# Mutating a minibinder against a DUF1851 domain-containing protein

The binder covers a patch of helix, short strands and loops on a DUF1851 domain-containing protein from Gammaproteobacteria. This surface mixes hydrophobic side chains with polar and charged ones, and the 84-residue minibinder meets it with its first two helices.

Target sequence: MKKLLITLICMVSISNSANAYEIFKPIDTKETISCWASSFPNYTEIIGYSSLGHIFMKSPSDNAYAVLHPFKKGAKSYGVFENTAQFEKQILQEESFQTFVLNLDHVEQIGKHLGPLKEEEIYIPHPYPFLGGDESIDSYSKGNVWVMLEIVGQFYDVCS

Starting binder: MKELFKELIKEFRKFKKKVFKNIDKDDPEKYLKIKIKFFNIIAKFLQYMSKINELSPSMSKEEQKKALKEVLKEFEEELLELAQ

This is the structural model for those sequences.
Amino acid sequence: MKKLLITLICMVSISNSANAYEIFKPIDTKETISCWASSFPNYTEIIGYSSLGHIFMKSPSDNAYAVLHPFKKGAKSYGVFENTAQFEKQILQEESFQTFVLNLDHVEQIGKHLGPLKEEEIYIPHPYPFLGGDESIDSYSKGNVWVMLEIVGQFYDVCS
Amino acid sequence: MKELFKELIKEFRKFKKKVFKNIDKDDPEKYLKIKIKFFNIIAKFLQYMSKINELSPSMSKEEQKKALKEVLKEFEEELLELAQ
């Protein structure tokens, strides 16, 4: 029973997140992406990220959710939801979000080129888009999501 | 693996301080040119570190730190030219 459950969790995590995003138990925004915390003081929790490095943030005081777009130096608020499962169903699984934010077809092509992501990995374009990168399939590599957020935060001078 | 990324961030912050400590922020065109060059160099370094990270499960903690320092040393001359 315990061995089967552990194997199932690992297998579900791999197959569930192969395409677009990861959801997990909340972690602290200030501890994880300290450069960005003062820009979004109410969003003290991170509940996931996309395969392209969008950060899903939560304000626990009012259950508001937002998505941080590090390459655009900004976040979009999505309003209040009962819980993260409702946010996921109504926003992350919504067709326009999957097309224009998660960029599912693009991510699929990158994945065929680079293979699957490990824990805390994302696909990162090089050069970064704000440095003139074209985000072509051949421009990507795998990298750590939190390192990428630190580097981009330093570029935009949001690290206090 | 997490320890390697923490060391990466520490080393990056040190290099950023070195490169930008004497840059005149009142000359925004020069500041932006140096900033773009600095972050282009960092982006290439991170691509190389991504390949090392694929090997990190077979490396000890000390081997990981040594590899990071060796890669940073290769980019150090290029980074320090920006601080001229």
């Amino acid at each position: 029973m315990k061995k089967l459950l552990i194997t199932l969790i690992c297998m579900v995590s791999i197959s569930n997140s192969a395409n677009a995003y990861e959801i997990f138990k909340p972690i602290d925004t200030k501890e994880t992406i300290s450069c960005w915390a003062s820009s979004f003081p109410n969003y003290t929790e991170i509940i996931g990220y996309s395969s392209l490095g969008h950060i899903f943030m939560k304000s626990p005081s009012d259950n508001a959710y937002a998505v941080l777009h590090p390459f655009k130096k900004g976040a979009k608020s999505y309003g209040v939801f009962e819980n993260t499962a409702q946010f996921e169903k109504q926003i992350l699984q919504e067709e326009s979000f999957q097309t224009f934010v998660l960029n599912l077809d693009h991510v699929e092509q990158i994945g065929k080129h680079l293979g699957p992501l490990k824990e805390e990995e994302i696909y990162i374009p090089h050069p970064y888009p704000f440095l003139g990168g074209d985000e072509s399939i051949d421009s990507y590599s795998k990298g750590n999501v939190w390192v990428m957020l630190e580097i981009v935060g330093q570029f935009y001078d949001v690290c206090s | 693996m997490k320890e390697l990324f923490k060391e990466l961030i520490k080393e990056f912050r040190k290099f950023k301080k070195k490169v930008f400590k004497n840059i005149d922020k009142d000359d925004p065109e020069k500041y932006l040119k140096i900033k773009i060059k600095f972050f282009n160099i960092i982006a290439k370094f991170l691509q190389y570190m991504s390949k090392i990270n694929e090997l990190s499960p077979s490396m000890s903690k000390e081997e990981q730190k040594k590899a990071l320092k060796e890669v940073l040393k290769e980019f150090e001359e290029e980074l320090l030219e920006l601080a001229q």

Every structure and outcome here is computed, not measured in an assay. Each candidate carries one binder mutation and is compared with the template, meaning the best design so far.

## Phe39Ser

Once Phe39Ser is made, the predicted interaction with the target is severely undermined. Phe39, on binder helix 2, rests against the target's Ile151, Gln154 and Phe155, whereas the serine candidate has no reliable docked position. A small hydroxyl side chain probably leaves this largely hydrophobic patch uncovered.

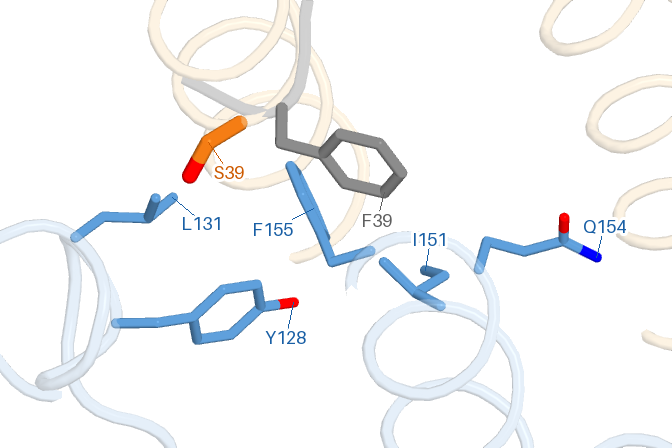
Phe39Ser near target Ile151, Gln154 and Phe155, with the old side chain gray, the new one orange and target residues blue. In every panel, a dashed line is a polar contact in that particular model; the discussion ignores those that don't recur across predictions.

## Asn40Asp

If Asn40Asp is engineered into this binder, the target is predicted to find it an essentially unchanged partner. Asn40 on helix 2 only grazes target Pro127 and Leu131, and aspartate makes no lasting contact, so there seems little to lose. A salt bridge appears between binder Lys2 and target Glu120 without a net benefit, and the template keeps Asn40.

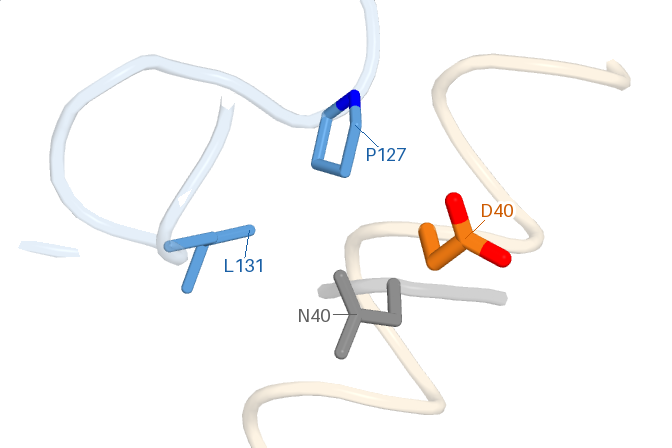
Asn40Asp beside target Pro127 and Leu131.

## Lys16Asn

When Lys16Asn is introduced, the modelled complex is far weaker. From helix 1, Lys16 lies along target Gln154, hydrogen bonds to its side chain and backbone, and forms a salt bridge with Asp157. Asparagine is shorter and neutral, which likely explains why this candidate cannot be placed with confidence.

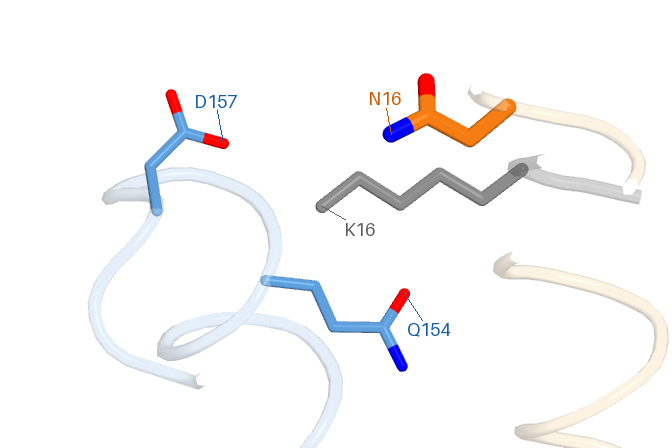
Lys16Asn with target Gln154 and Asp157.

## Lys35Asn

If the binder undergoes Lys35Asn, its complex is expected to form much less readily. Lys35 on helix 2 leans against target Phe155, hydrogen bonds to its backbone and pairs with Asp157. With asparagine, no dependable binding mode emerges. Lost reach, lost charge or both could be responsible.

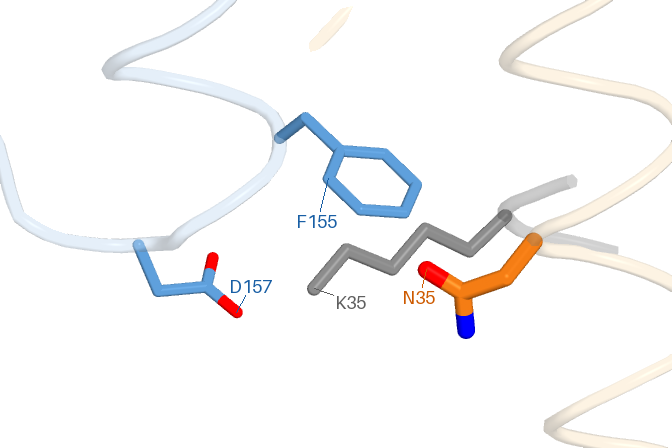
Lys35Asn laid onto the earlier design's pose, with target Phe155 and Asp157.

## Leu46Asn

Once Leu46Asn is made, the predicted interaction is greatly strengthened. Leu46 on helix 2 makes hydrophobic contact with target Val147 and Ile151. Asparagine keeps Val147, trades Ile151 for Gly143, and hydrogen bonds to the backbone of Asn144. Binder Ala43 also settles against target Tyr128.

An amide of roughly leucine's size can satisfy a backbone polar group that a hydrocarbon cannot, which plausibly accounts for the gain. This candidate becomes the template.

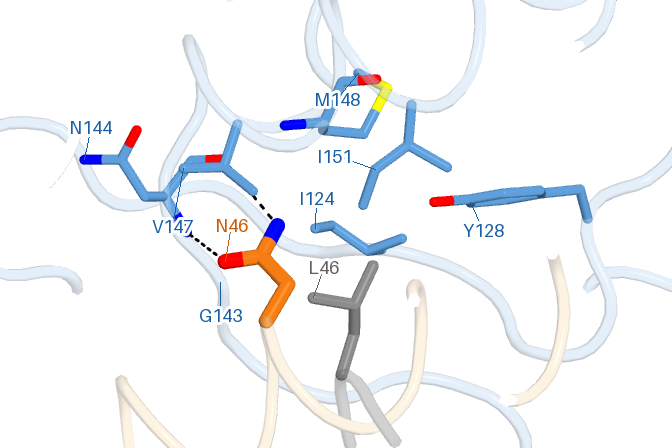
Leu46Asn among target Gly143, Asn144, Val147 and Ile151.

## Ile42Leu

If Ile42Leu is engineered into the new template, the target is expected to find it a looser partner. Both isomers touch target Ile151 from helix 2, and binder Met49 even gains contact with Val147. The contacts don't explain the loss, though isoleucine's branching may fit better. Ile42 stays.

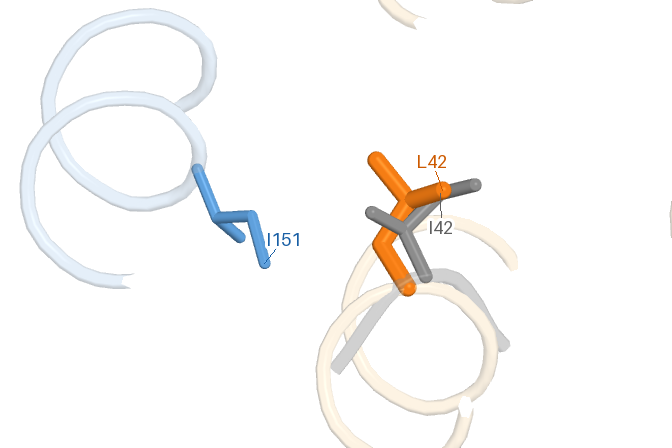
Ile42Leu against target Ile151.

## Val71Leu

When Val71Leu is introduced, the predicted complex is weaker. This position is on helix 3, and neither residue has a persistent contact with the target. Any effect is presumably indirect, perhaps through the way the binder's own helices fit together. The template keeps valine.

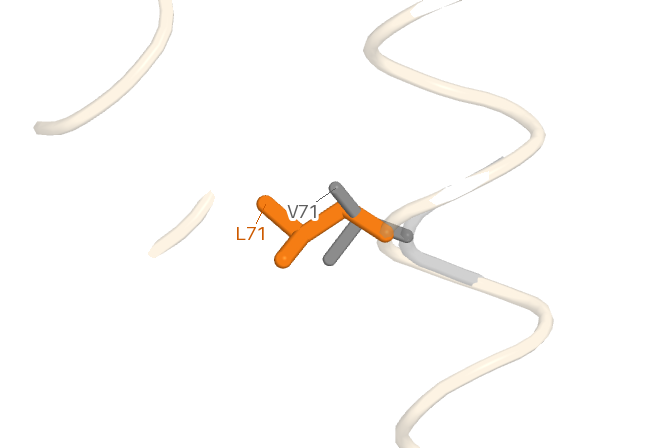
Val71Leu, with no target residue close enough to be drawn.

## Ile36Ser

If the binder undergoes Ile36Ser, the complex is predicted to form less readily. In this template, Ile36 on helix 2 only brushes target Leu131, and serine does the same, so the contacts give no clear cause. Even a glancing leucine may prefer a hydrophobic neighbour. Ile36 is retained.

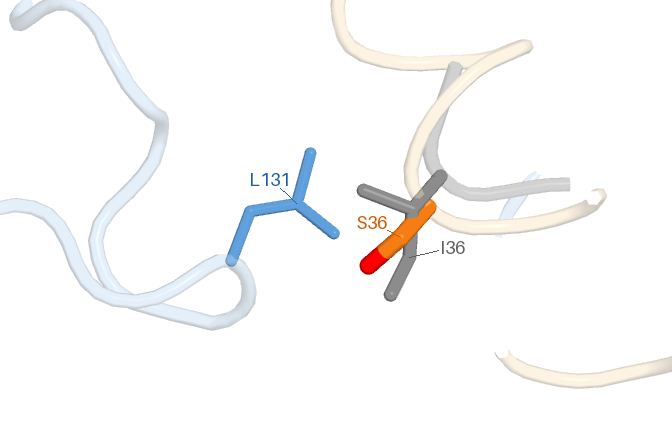
Ile36Ser next to target Leu131.

## Lys35Gln

Once Lys35Gln is made, the computed interaction is badly undermined. Lysine's contacts with target Phe155 and Asp157 give way to an uncertain docking. Glutamine is longer than asparagine and can still donate hydrogen bonds, so a longer neutral amide seems no substitute for the charged amine.

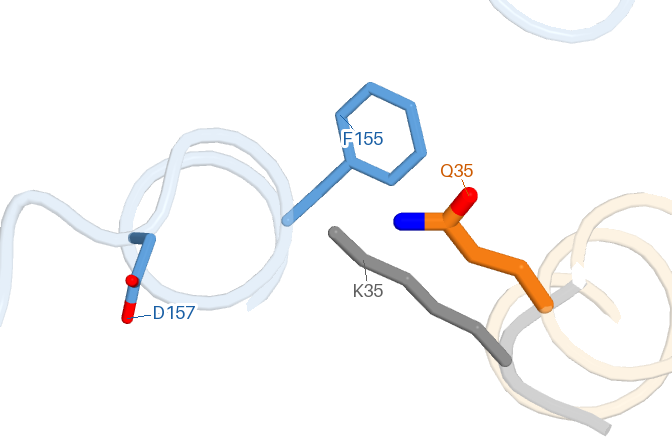
Lys35Gln with target Phe155 and Asp157.

## Gln47Val

If Gln47Val is engineered into this binder, the target should find it about the same partner, by prediction. Gln47 on helix 2 hydrogen bonds to target His126 and sits against both His126 and Ser141. Valine gives up the bond but touches both residues, suggesting that contact here can suffice without it. With no clear gain, Gln47 remains.

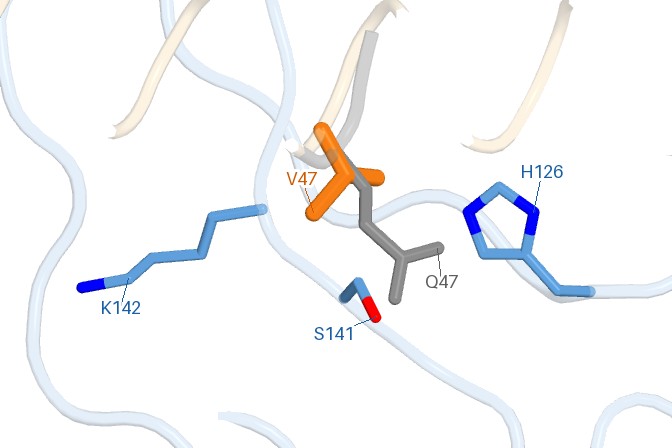
Gln47Val near target His126, Ser141 and Lys142.

## Asn46Arg

When Asn46Arg is introduced, the modelled complex is much weaker. Asn46 nestles against target Gly143 and Val147 while bonding to the Asn144 backbone, but the arginine candidate finds no convincing position. A site that takes leucine and prefers asparagine is probably too cramped for a long, charged side chain.

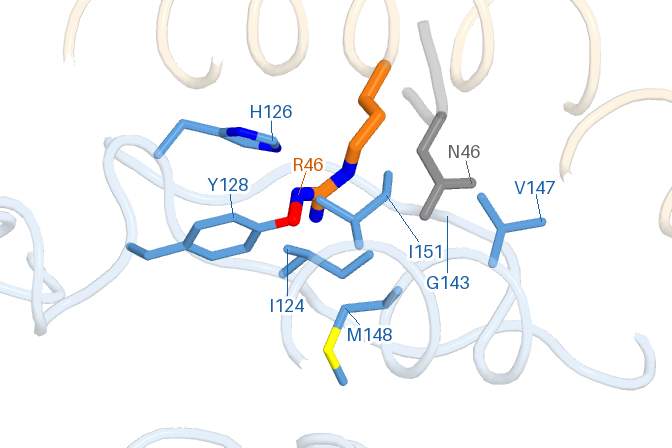
Asn46Arg among target Tyr128, Gly143, Val147 and Ile151.

## Phe5Leu

If the binder undergoes Phe5Leu, its complex is expected to form less readily. Phe5 on helix 1 lies against target Asn144 and Val147, and leucine hardly reaches either. Hydrophobic character alone seems insufficient without the ring's size and flat face, and Phe5 stays.

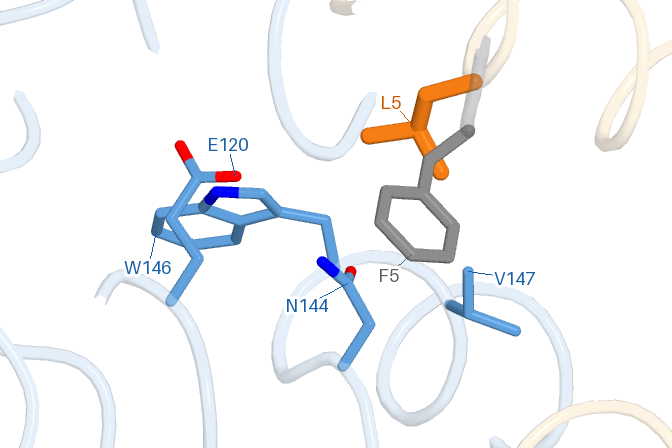
Phe5Leu beside target Asn144 and Val147.

## Lys35Met

Once Lys35Met is made, the predicted interaction is sharply undermined. Methionine resembles lysine's long aliphatic stem and could in principle lie against target Phe155, but it can neither donate the backbone hydrogen bond nor pair with Asp157. Again the docking is unreliable. Together with the asparagine and glutamine results, this points to the positive tip as the likely requirement.

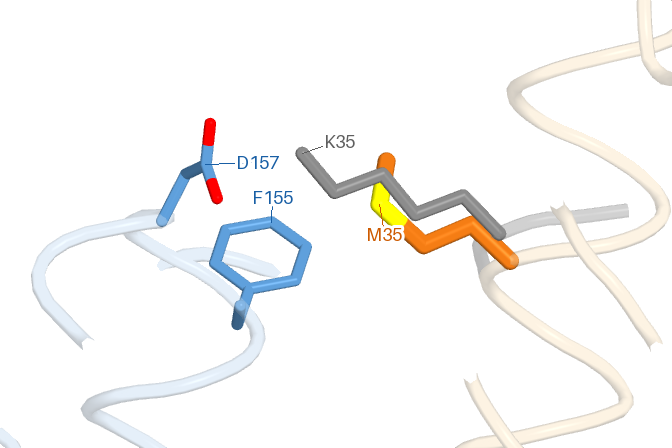
Lys35Met with target Phe155 and Asp157.

## Phe12Met

If Phe12Met is engineered into this binder, the target is predicted to find it a far tighter partner. From helix 1, both Phe12 and methionine contact target Val147 and Ile151, while binder Ile9 now reaches Val147 too. Methionine's own partners are unchanged, so the explanation is tentative: a slimmer, flexible side chain may let the helix seat more closely. This candidate becomes the template, carrying Asn46 with it.

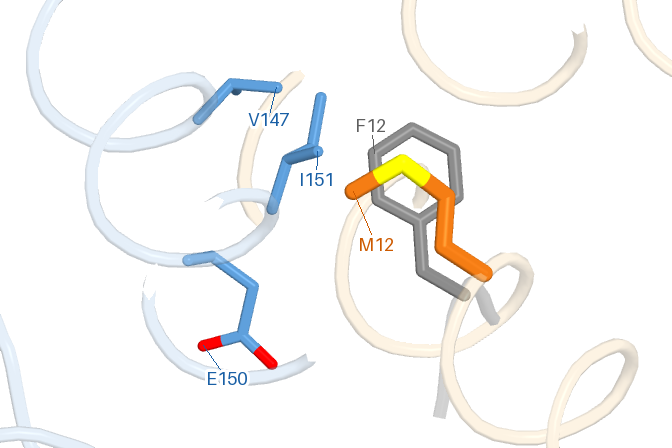
Phe12Met near target Val147, Glu150 and Ile151.

## Gln47Ala

When Gln47Ala is introduced, the predicted complex is weaker. Gln47 touches and hydrogen bonds to target His126, whereas alanine only skims His126, Ser141 and Lys142. Valine also lacked the bond and was tolerated, albeit in the previous template, so lost bulk is the likelier cause. Gln47 is kept.

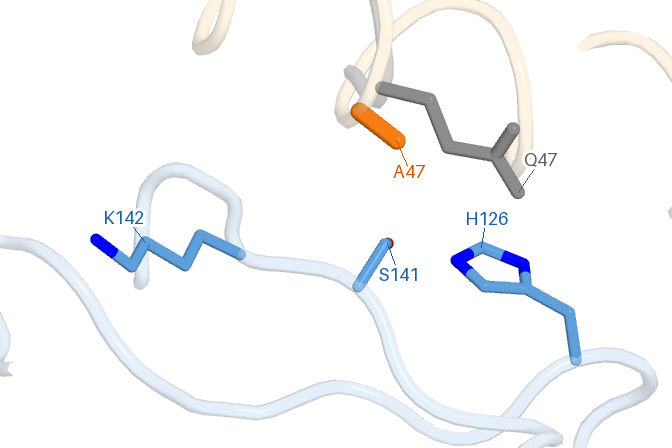
Gln47Ala near target His126, Ser141 and Lys142.

## Asn40Met

If the binder undergoes Asn40Met, its complex is expected to form less readily. Methionine makes the same marginal contact with target Pro127 and Leu131 as asparagine, and the distant salt bridge between binder Glu54 and target Lys142 disappears. Since the similarly sized aspartate was tolerated, the longer side chain may nudge helix 2, although the local contacts don't show this. Asn40 stays.

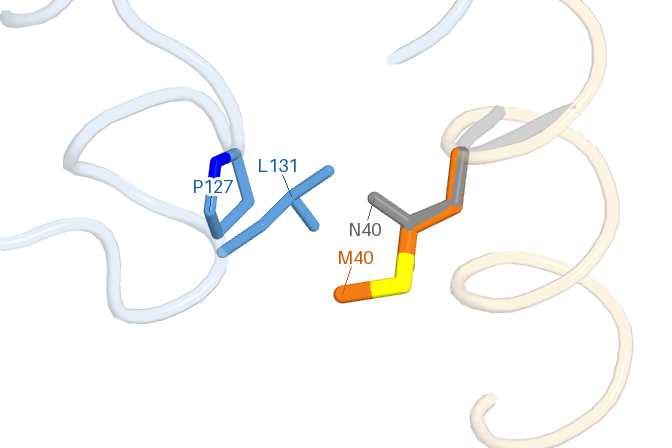
Asn40Met beside target Pro127 and Leu131.

## The resulting design and what the target wants

The best design carries Phe12Met + Leu46Asn and is predicted to bind far better than the starting binder, with a confidently modelled interface.

Final binder: MKELFKELIKEMRKFKKKVFKNIDKDDPEKYLKIKIKFFNIIAKFNQYMSKINELSPSMSKEEQKKALKEVLKEFEEELLELAQ

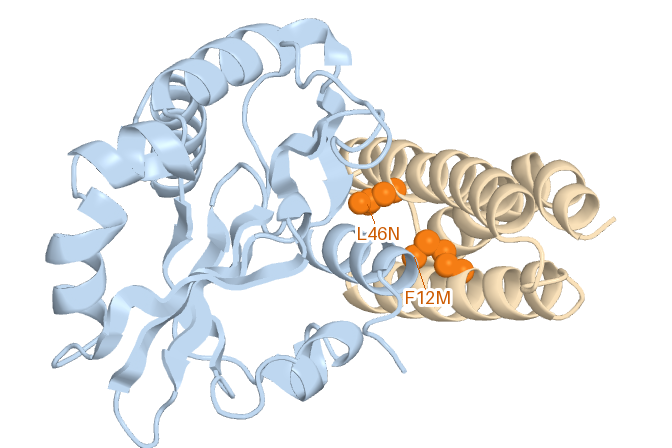
The whole final complex, with the target pale blue, the binder pale orange and the side chains that differ from the start as orange spheres.

The predictions favor a hydrophobic centre over the target's Val147, Ile151 and Phe155, with shapes matched position by position. On the binder, that means aromatic rings at Phe5 and Phe39, flexible methionine at position 12, and isoleucine rather than leucine at 42.

They also favor long, positive side chains at Lys16 and Lys35, which both reach target Asp157 and the backbone just before it. Binder position 46 does best with a compact amide that bonds to the target's Asn144 backbone. Position 47 appears to need enough bulk to touch target His126, as glutamine or valine provides. Salt bridges from binder Lys2, Arg13 and Glu54 to target Glu120, Glu150 and Lys142 complete the modelled interface, though no candidate mutates them.

The changes most strongly disfavored in prediction are neutral replacements for Lys16 or Lys35, serine at 39 and arginine at 46. Leucine at 5 and alanine at 47 are also best avoided. Even peripheral positions call for care, since the predictions prefer Ile36 to serine, Asn40 to methionine and Val71 to leucine.